Designing a minibinder for an EthD domain protein

The target, an EthD domain-containing protein from Periconia, poses a problem of mixed chemistry. Its site combines helices and strands, with oily and aromatic side chains lying among charged ones. A binder has to shield nonpolar surface from water without leaving buried polar groups unpaired.

Target sequence: MSSSPTTPGLIITLLVKRKPNLTFNETYLHETHIPLVEKHWGPHGLINRTAARVLDETSEYAYSITMTWDSEEAWMKAAQDEEGMRSVREDVGGVTDGEVILIIGKVL

Starting 84-residue minibinder: DDDSLDLFRVTVRFTIGLSSDAFWRLILEILQLARERDVEVLSIEAGDGEITVYFRLRDDDDEERRERVKRELRELIEDFLASQ

Computed backbone of the complex, before any changes:
Amino acid sequence: MSSSPTTPGLIITLLVKRKPNLTFNETYLHETHIPLVEKHWGPHGLINRTAARVLDETSEYAYSITMTWDSEEAWMKAAQDEEGMRSVREDVGGVTDGEVILIIGKVL
Amino acid sequence: DDDSLDLFRVTVRFTIGLSSDAFWRLILEILQLARERDVEVLSIEAGDGEITVYFRLRDDDDEERRERVKRELRELIEDFLASQ
Repeated sequence: MSSSPTTPGLIITLLVKRKPNLTFNETYLHETHIPLVEKHWGPHGLINRTAARVLDETSEYAYSITMTWDSEEAWMKAAQDEEGMRSVREDVGGVTDGEVILIIGKVL
Repeated sequence: DDDSLDLFRVTVRFTIGLSSDAFWRLILEILQLARERDVEVLSIEAGDGEITVYFRLRDDDDEERRERVKRELRELIEDFLASQ
């Protein structure tokens, strides 16, 4: 059995911080932003993305978004695709004005 | 076995605001340096005024390499932040 790192996935977790008057447009996320993300990053190995509202209203985080990728290599190729990265980056403002914590981890 | 891989980390704090694009570019640079140095990055936590890189070295009993990698990662992150 191979021990190649191409088998384990990469997980990216985004946490949106709570703030007064936080904007998070769930409809835009599902109807516009996610399709854009899938268009640009699906071909590079993005497998899943799941967005959730944090249930604990006292948490410093209001939303979480988890993205699972085929591999670290797949994500690095997507990150080097400047057109796709720019398109997704420029569209984030349609979803939220919140500060985001980015966590990238290799599946163990 | 306790002698295989050690887990290390580098944390850099900053006070400037970084766009999401800047964070993604920095993460790409960290991963590229890690590949050049044969370093296994396990996770990167970025935001809220700090960046932490968790990593392993395959030759983890070489203290000089360990400290050199920590220094190179810190310098990369600090130089990136200063250029923003």

All structures and outcomes here are computed rather than measured, so read every effect on binding as a prediction. Each candidate makes one or more swaps in the parent sequence, the best design so far, and is compared with it. Target residues are labelled as such, and all others belong to the binder.

1. Q: The starting design has no reliable placement on the target, so I27 in helix 1 has no assignable contacts. What does I27W do? A: The candidate ranks lower and is dropped. It also lacks a reliable placement, leaving no contacts to explain the result.

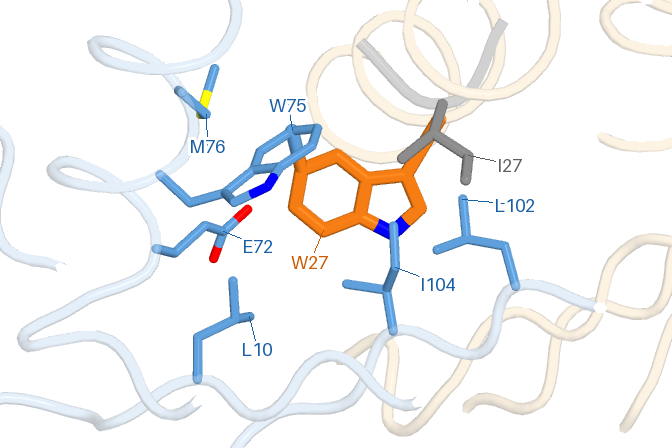
I27W near target W75, L102 and I104, with the old side chain gray, the new one orange and target residues blue. Here and below, any dashes link polar atoms that lie close in one sampled model; the text counts only contacts that most of the models share.

2. Q: Still without known contacts, how do Q32R in helix 1, E40Y and E45S in strand 2, and D48I in a loop fare together? A: They underperform in silico. The binding position remains uncertain, and no single swap can be blamed.

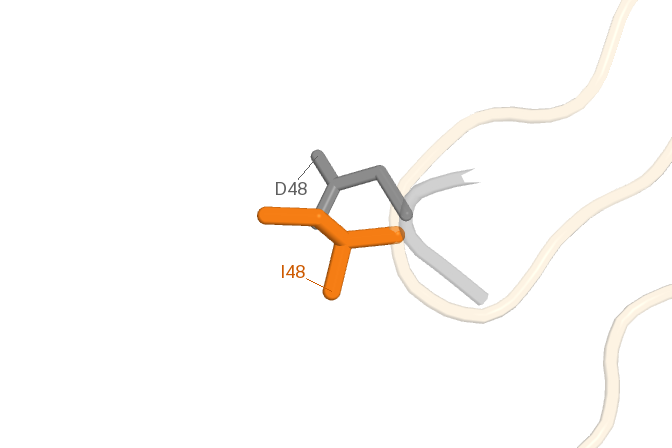
D48I, with the old binder laid onto the new pose and no target residue near enough to draw.

3. Q: L28 in helix 1 likewise has no established partner. What follows from L28Y? A: This candidate is superior by the score and becomes the parent sequence. The binder now takes a defined position, with Y28 against target W75, M76 and Q80 and hydrogen bonded to that glutamine. Tyrosine probably suits the spot because it combines a ring for packing with a polar tip.

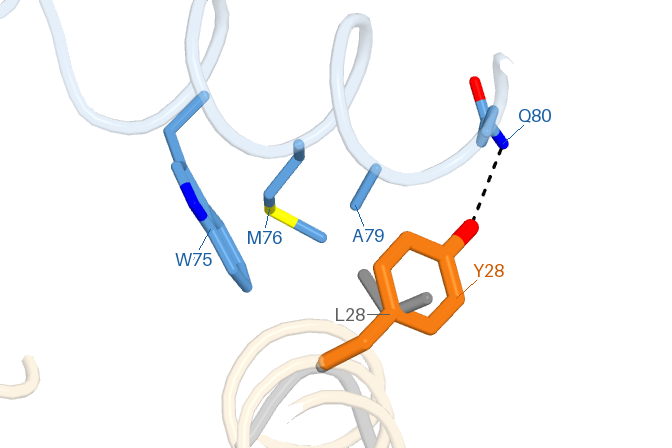
L28Y beside target W75, M76, A79 and Q80.

4. Q: In helix 1, W24 rests against target I12, W75, L102 and I104, and L31 against target E72, W75 and M76. What comes of W24A with L31F? A: The pair ranks worse. F31 keeps the leucine's partners, while A24 only grazes target W75 and M85. Losing the large indole ring is the likely cost, though that swap is not tested alone.

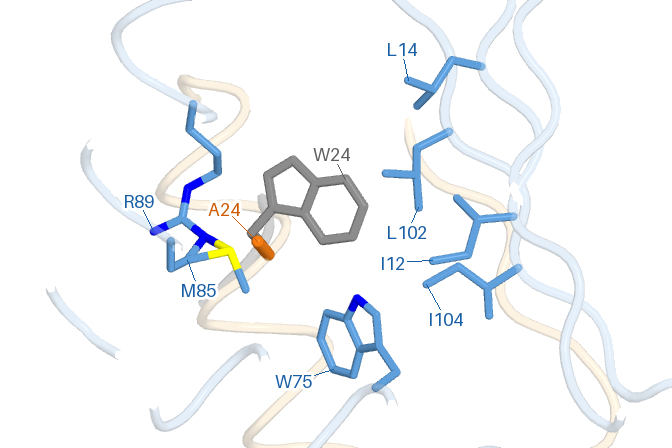
W24A among target I12, W75, M85, L102 and I104.

5. Q: Loop residue D60 has no lasting contact with the target. Does D60G matter? A: The ranking is essentially unchanged, and D60 stays. Glycine finds no steady partner either, as fits a position outside the interface.

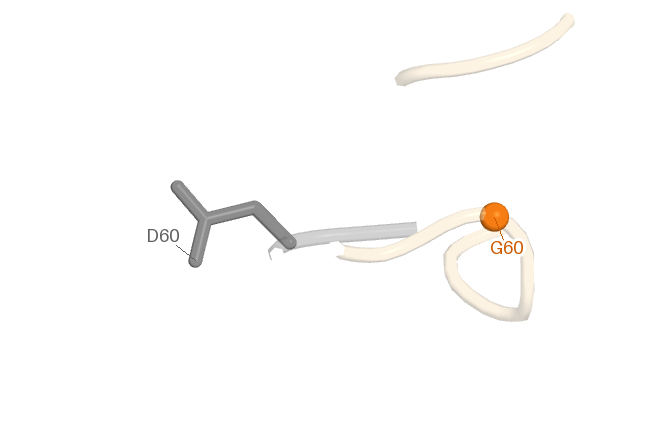
D60G, with the old binder overlaid on the new pose and no target residue within drawing range.

6. Q: Loop residue D48 forms a salt bridge with target K17, touches target I101 and lies near the like charge of target E99. How does D48E compare? A: It is inferior by the score, and the binder's placement becomes uncertain. Since the charge is conserved, the extra methylene may put the carboxylate in a less suitable spot.

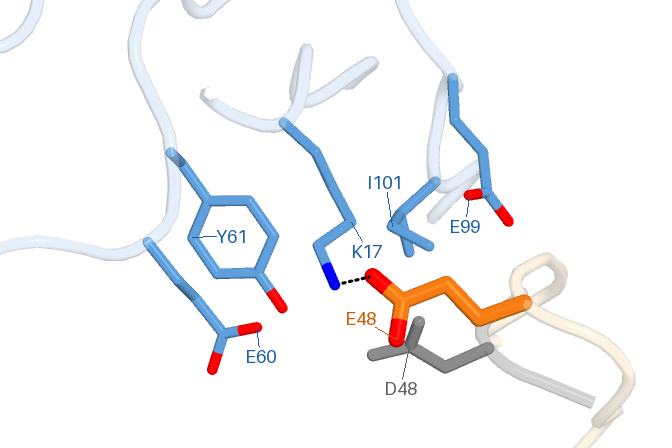
D48E near target K17, E60, E99 and I101.

7. Q: L31 contacts target E72, W75 and M76, while I44 and A46 in strand 2 make backbone hydrogen bonds to target I104 and L102, respectively. What happens with L31F, I44E and A46F? A: The candidate ranks lower, with no dependable model of the complex. A charge or a bulky ring could disturb the pairing of the strands, but the effects cannot be separated.

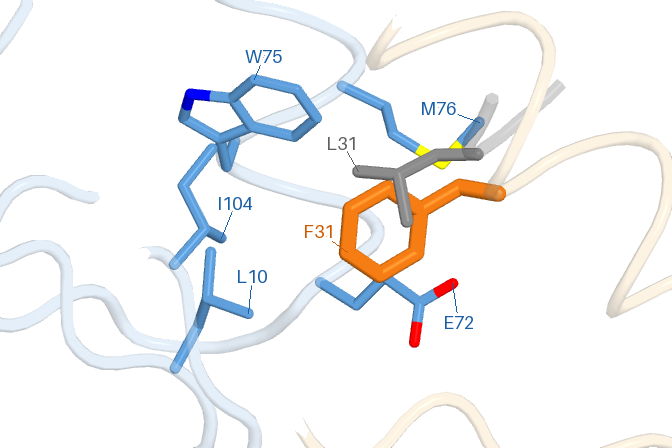
L31F with target E72, W75, M76 and I104.

8. Q: Q32 in helix 1 leans on target M76. What is the effect of Q32E? A: The two designs rank about level, so Q32 remains. Glutamate has nearly the same shape and touches the same methionine, suggesting that the added charge matters little here.

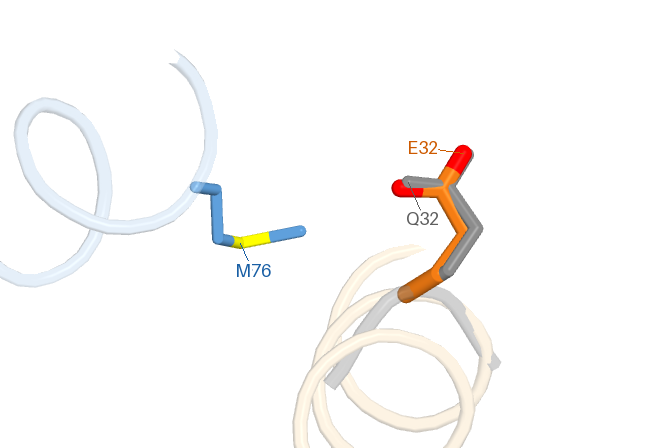
Q32E next to target M76.

9. Q: L31 meets target E72, W75 and M76. In strand 2, S43 brushes target I104 and G105, and G47 brushes target V100 and I101. How do L31I, S43A and G47A perform? A: They underperform by a wide margin in silico, and the binder loses its defined position. Isoleucine's branching may suit the helix poorly, or a methyl at position 47 may crowd the strand, but neither idea is tested separately.

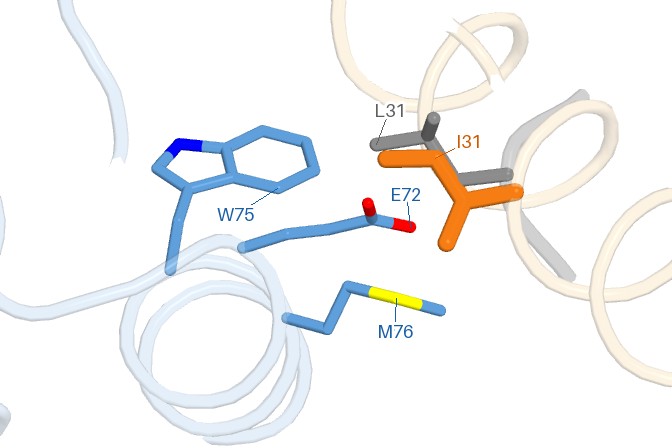
L31I near target E72, W75 and M76, with the variant laid onto the earlier design's pose.

10. Q: E45 in strand 2 lies against target I103. Where does E45D rank? A: Far lower, and without a trustworthy placement. Aspartate keeps the charge but offers less hydrocarbon to the target isoleucine and is a poor strand former, either of which could explain the fall.

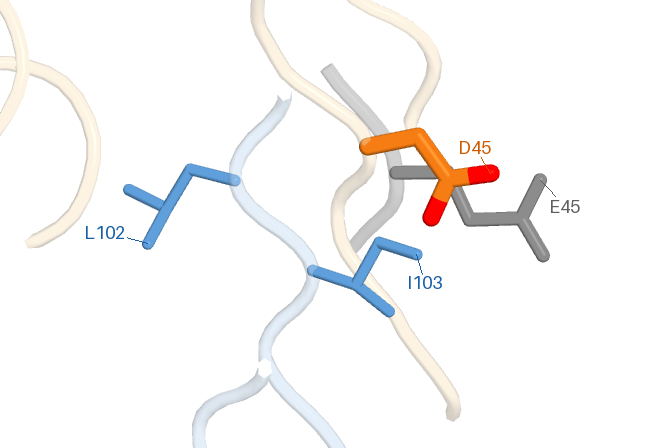
E45D beside target L102 and I103.

11. Q: I27 touches target W75, L102 and I104, and A46 pairs its backbone with target L102. Neither G17 in a loop nor E63 in helix 2 has a steady target partner. What do G17H, I27A, A46I and E63P yield? A: The set outperforms the parent sequence in silico, and all four are carried forward. I46 keeps the backbone bond and adds packing against target L102, which F23 now also reaches. A27 only skims target W75 and I104, while H17 and P63 make no lasting contact. Q32 leaves target M76, and D48 is no longer close to target E99. Shifting bulk from helix to strand may improve the fit, though the credit belongs to the group.

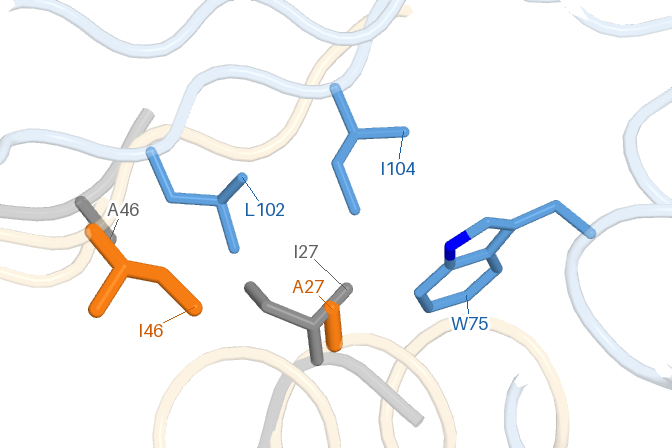
A46I and I27A around target W75, L102 and I104.

12. Q: E40 in strand 2 makes a salt bridge with target K106. What does E40Y change? A: The ranking hardly moves, and E40 is retained. The ring lies along the same lysine, so packing plausibly makes up for the lost charge pair.

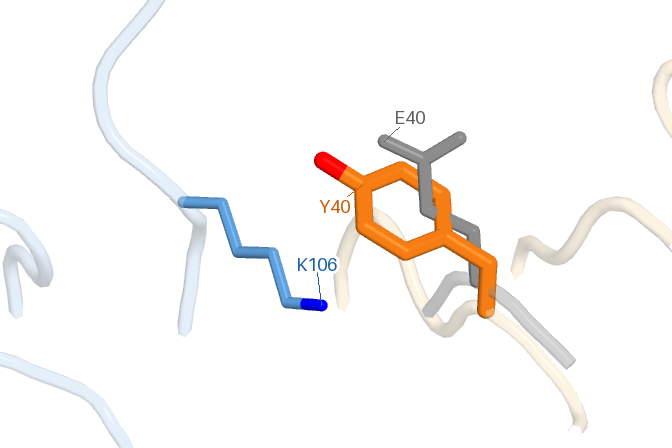
E40Y alongside target K106.

13. Q: In helix 1, D21 touches target R89, L31 touches target E72, W75 and M76, and R35 touches target M76. D48 engages target K17 and I101. What results from D21E, L31H, R35L and D48M? A: The candidate is far inferior by the score and cannot be placed with confidence. Methionine cannot keep the salt bridge to target K17, and histidine brings polarity to a largely oily patch, but any of the swaps may contribute.

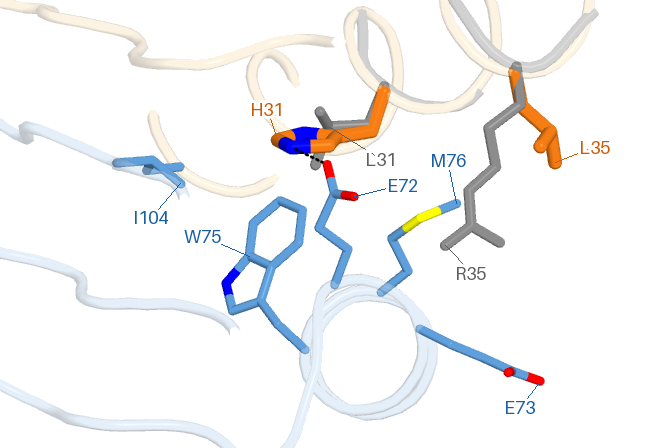
L31H and R35L near target E72, E73, W75 and M76.

14. Q: With L31 still against target E72, W75 and M76, what does L31F do alone? A: It roughly ties with the parent sequence and is not adopted. F31 keeps those partners and reaches target I104, and Q32 regains target M76. The ring evidently fits, but added contacts need not raise the ranking.

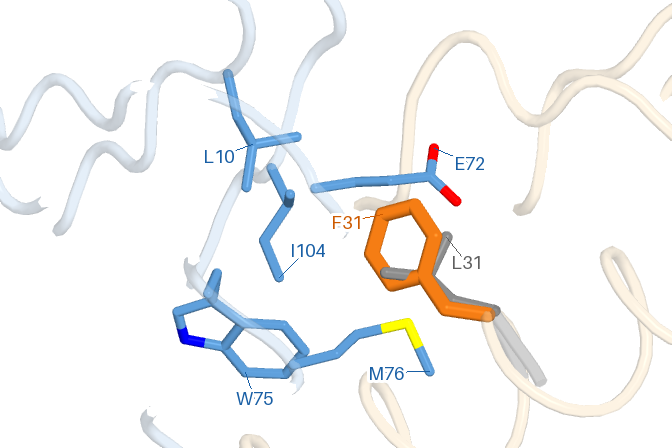
L31F among target L10, E72, W75, M76 and I104.

15. Q: E45 continues to rest on target I103. How does E45V fare? A: It ranks higher, and V45 joins the parent sequence. Valine touches the same isoleucine, but it is nonpolar and favors strands. The order of valine over glutamate over aspartate suggests that this position rewards strand preference and hydrocarbon contact.

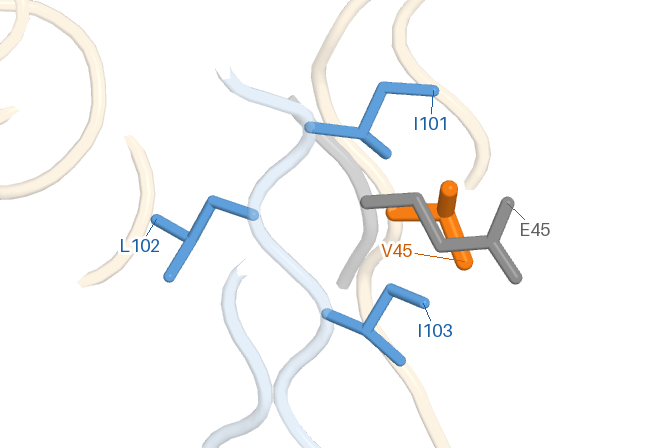
E45V beside target I101, L102 and I103.

16. Q: In helix 1, S20 lightly touches target R89 and F23 sits against target L102. E50 in strand 3 has no steady target contact. What follows from S20L, F23M and E50R? A: The trio is superior by the score and is kept. L20 reaches target L14, V92 and V100, M23 meets target V100 and L102, and R50 finds no regular partner. Wider hydrophobic coverage may outweigh two apparent costs, as R25 approaches the like charge of target R89 and W24 loses touch with target L14.

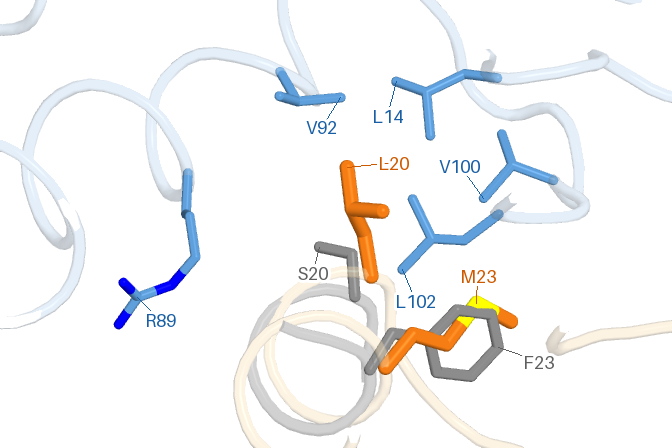
F23M and S20L with target L14, R89, V92, V100 and L102.

17. Q: M23 contacts target V100 and L102, and I44 bonds through its backbone to target I104. How do M23H and I44W compare? A: They rank far worse, leaving no reliable binding position. Histidine may be too polar for a spot that accepts phenylalanine and methionine, or tryptophan too bulky for the paired strand.

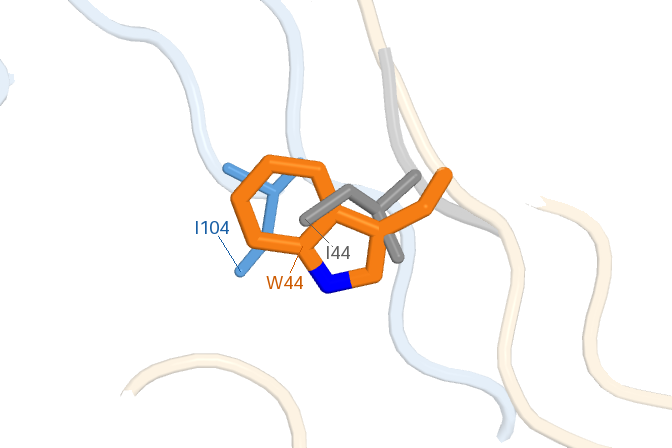
I44W next to target I104.

18. Q: D21 now lies against target R89 and forms a salt bridge with it, while L31 meets target E72, W75 and M76. What comes of D21K with L31F? A: The pair outperforms the parent sequence in silico, and both swaps are adopted. K21 runs along target M85 and R89 and forms a salt bridge with target E90. F31 adds target I104 to the leucine's partners, and A27 settles against target W75. The earlier tie for L31F alone points toward the lysine, but that was in a different parent sequence, so the swaps may act together.

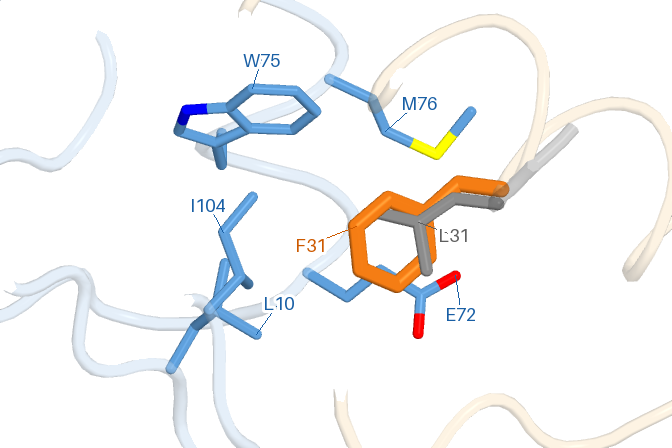
L31F shown with target L10, E72, W75, M76 and I104.

Candidate 18 is the best design overall, ranking far higher than the start, with a confidently predicted interface. It carries G17H, S20L, D21K, F23M, I27A, L28Y, L31F, E45V, A46I, E50R and E63P.

Final sequence: DDDSLDLFRVTVRFTIHLSLKAMWRLAYEIFQLARERDVEVLSIVIGDGRITVYFRLRDDDDPERRERVKRELRELIEDFLASQ

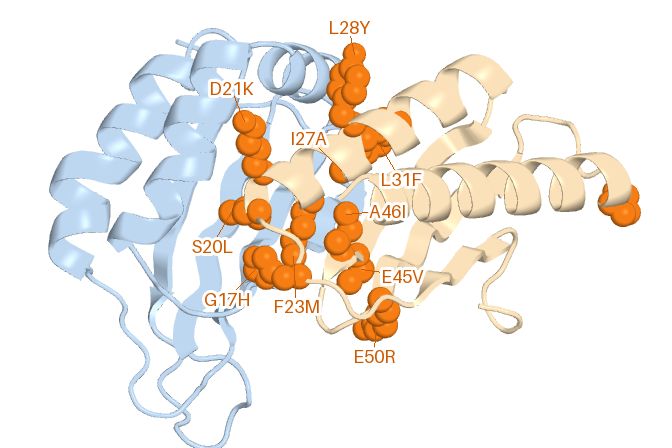
The whole final complex, with the target pale blue, the binder pale orange and side chains that differ from the start as orange spheres.

For this target, the predictions favor a binder that presents a hydrophobic helix face beside a pairing strand. On the helix, they favor a large aromatic at position 24, reaching target I12, W41, M67 and W75, and a tyrosine at 28 that hydrogen bonds to target Q80. Nonpolar side chains suit 20 and 23, alanine suffices at 27 alongside I46, and either leucine or phenylalanine fits at 31.

On the strand, L42, I44 and I46 make modelled backbone bonds to target K106, I104 and L102, and valine is the preferred residue of those tried at 45. Around this core, the best design pairs K21 with target E90, R25 with target E82, R35 with target E72 and D48 with target K17. The bridge from E40 to target K106 appears replaceable.

The predictions argue most directly against aspartate at 45 and against lengthening D48 to glutamate. With less certainty, because the swaps come in groups, they also disfavor removing the ring at 24, placing histidine at 23 or 31, and putting a charge or a large ring at 44.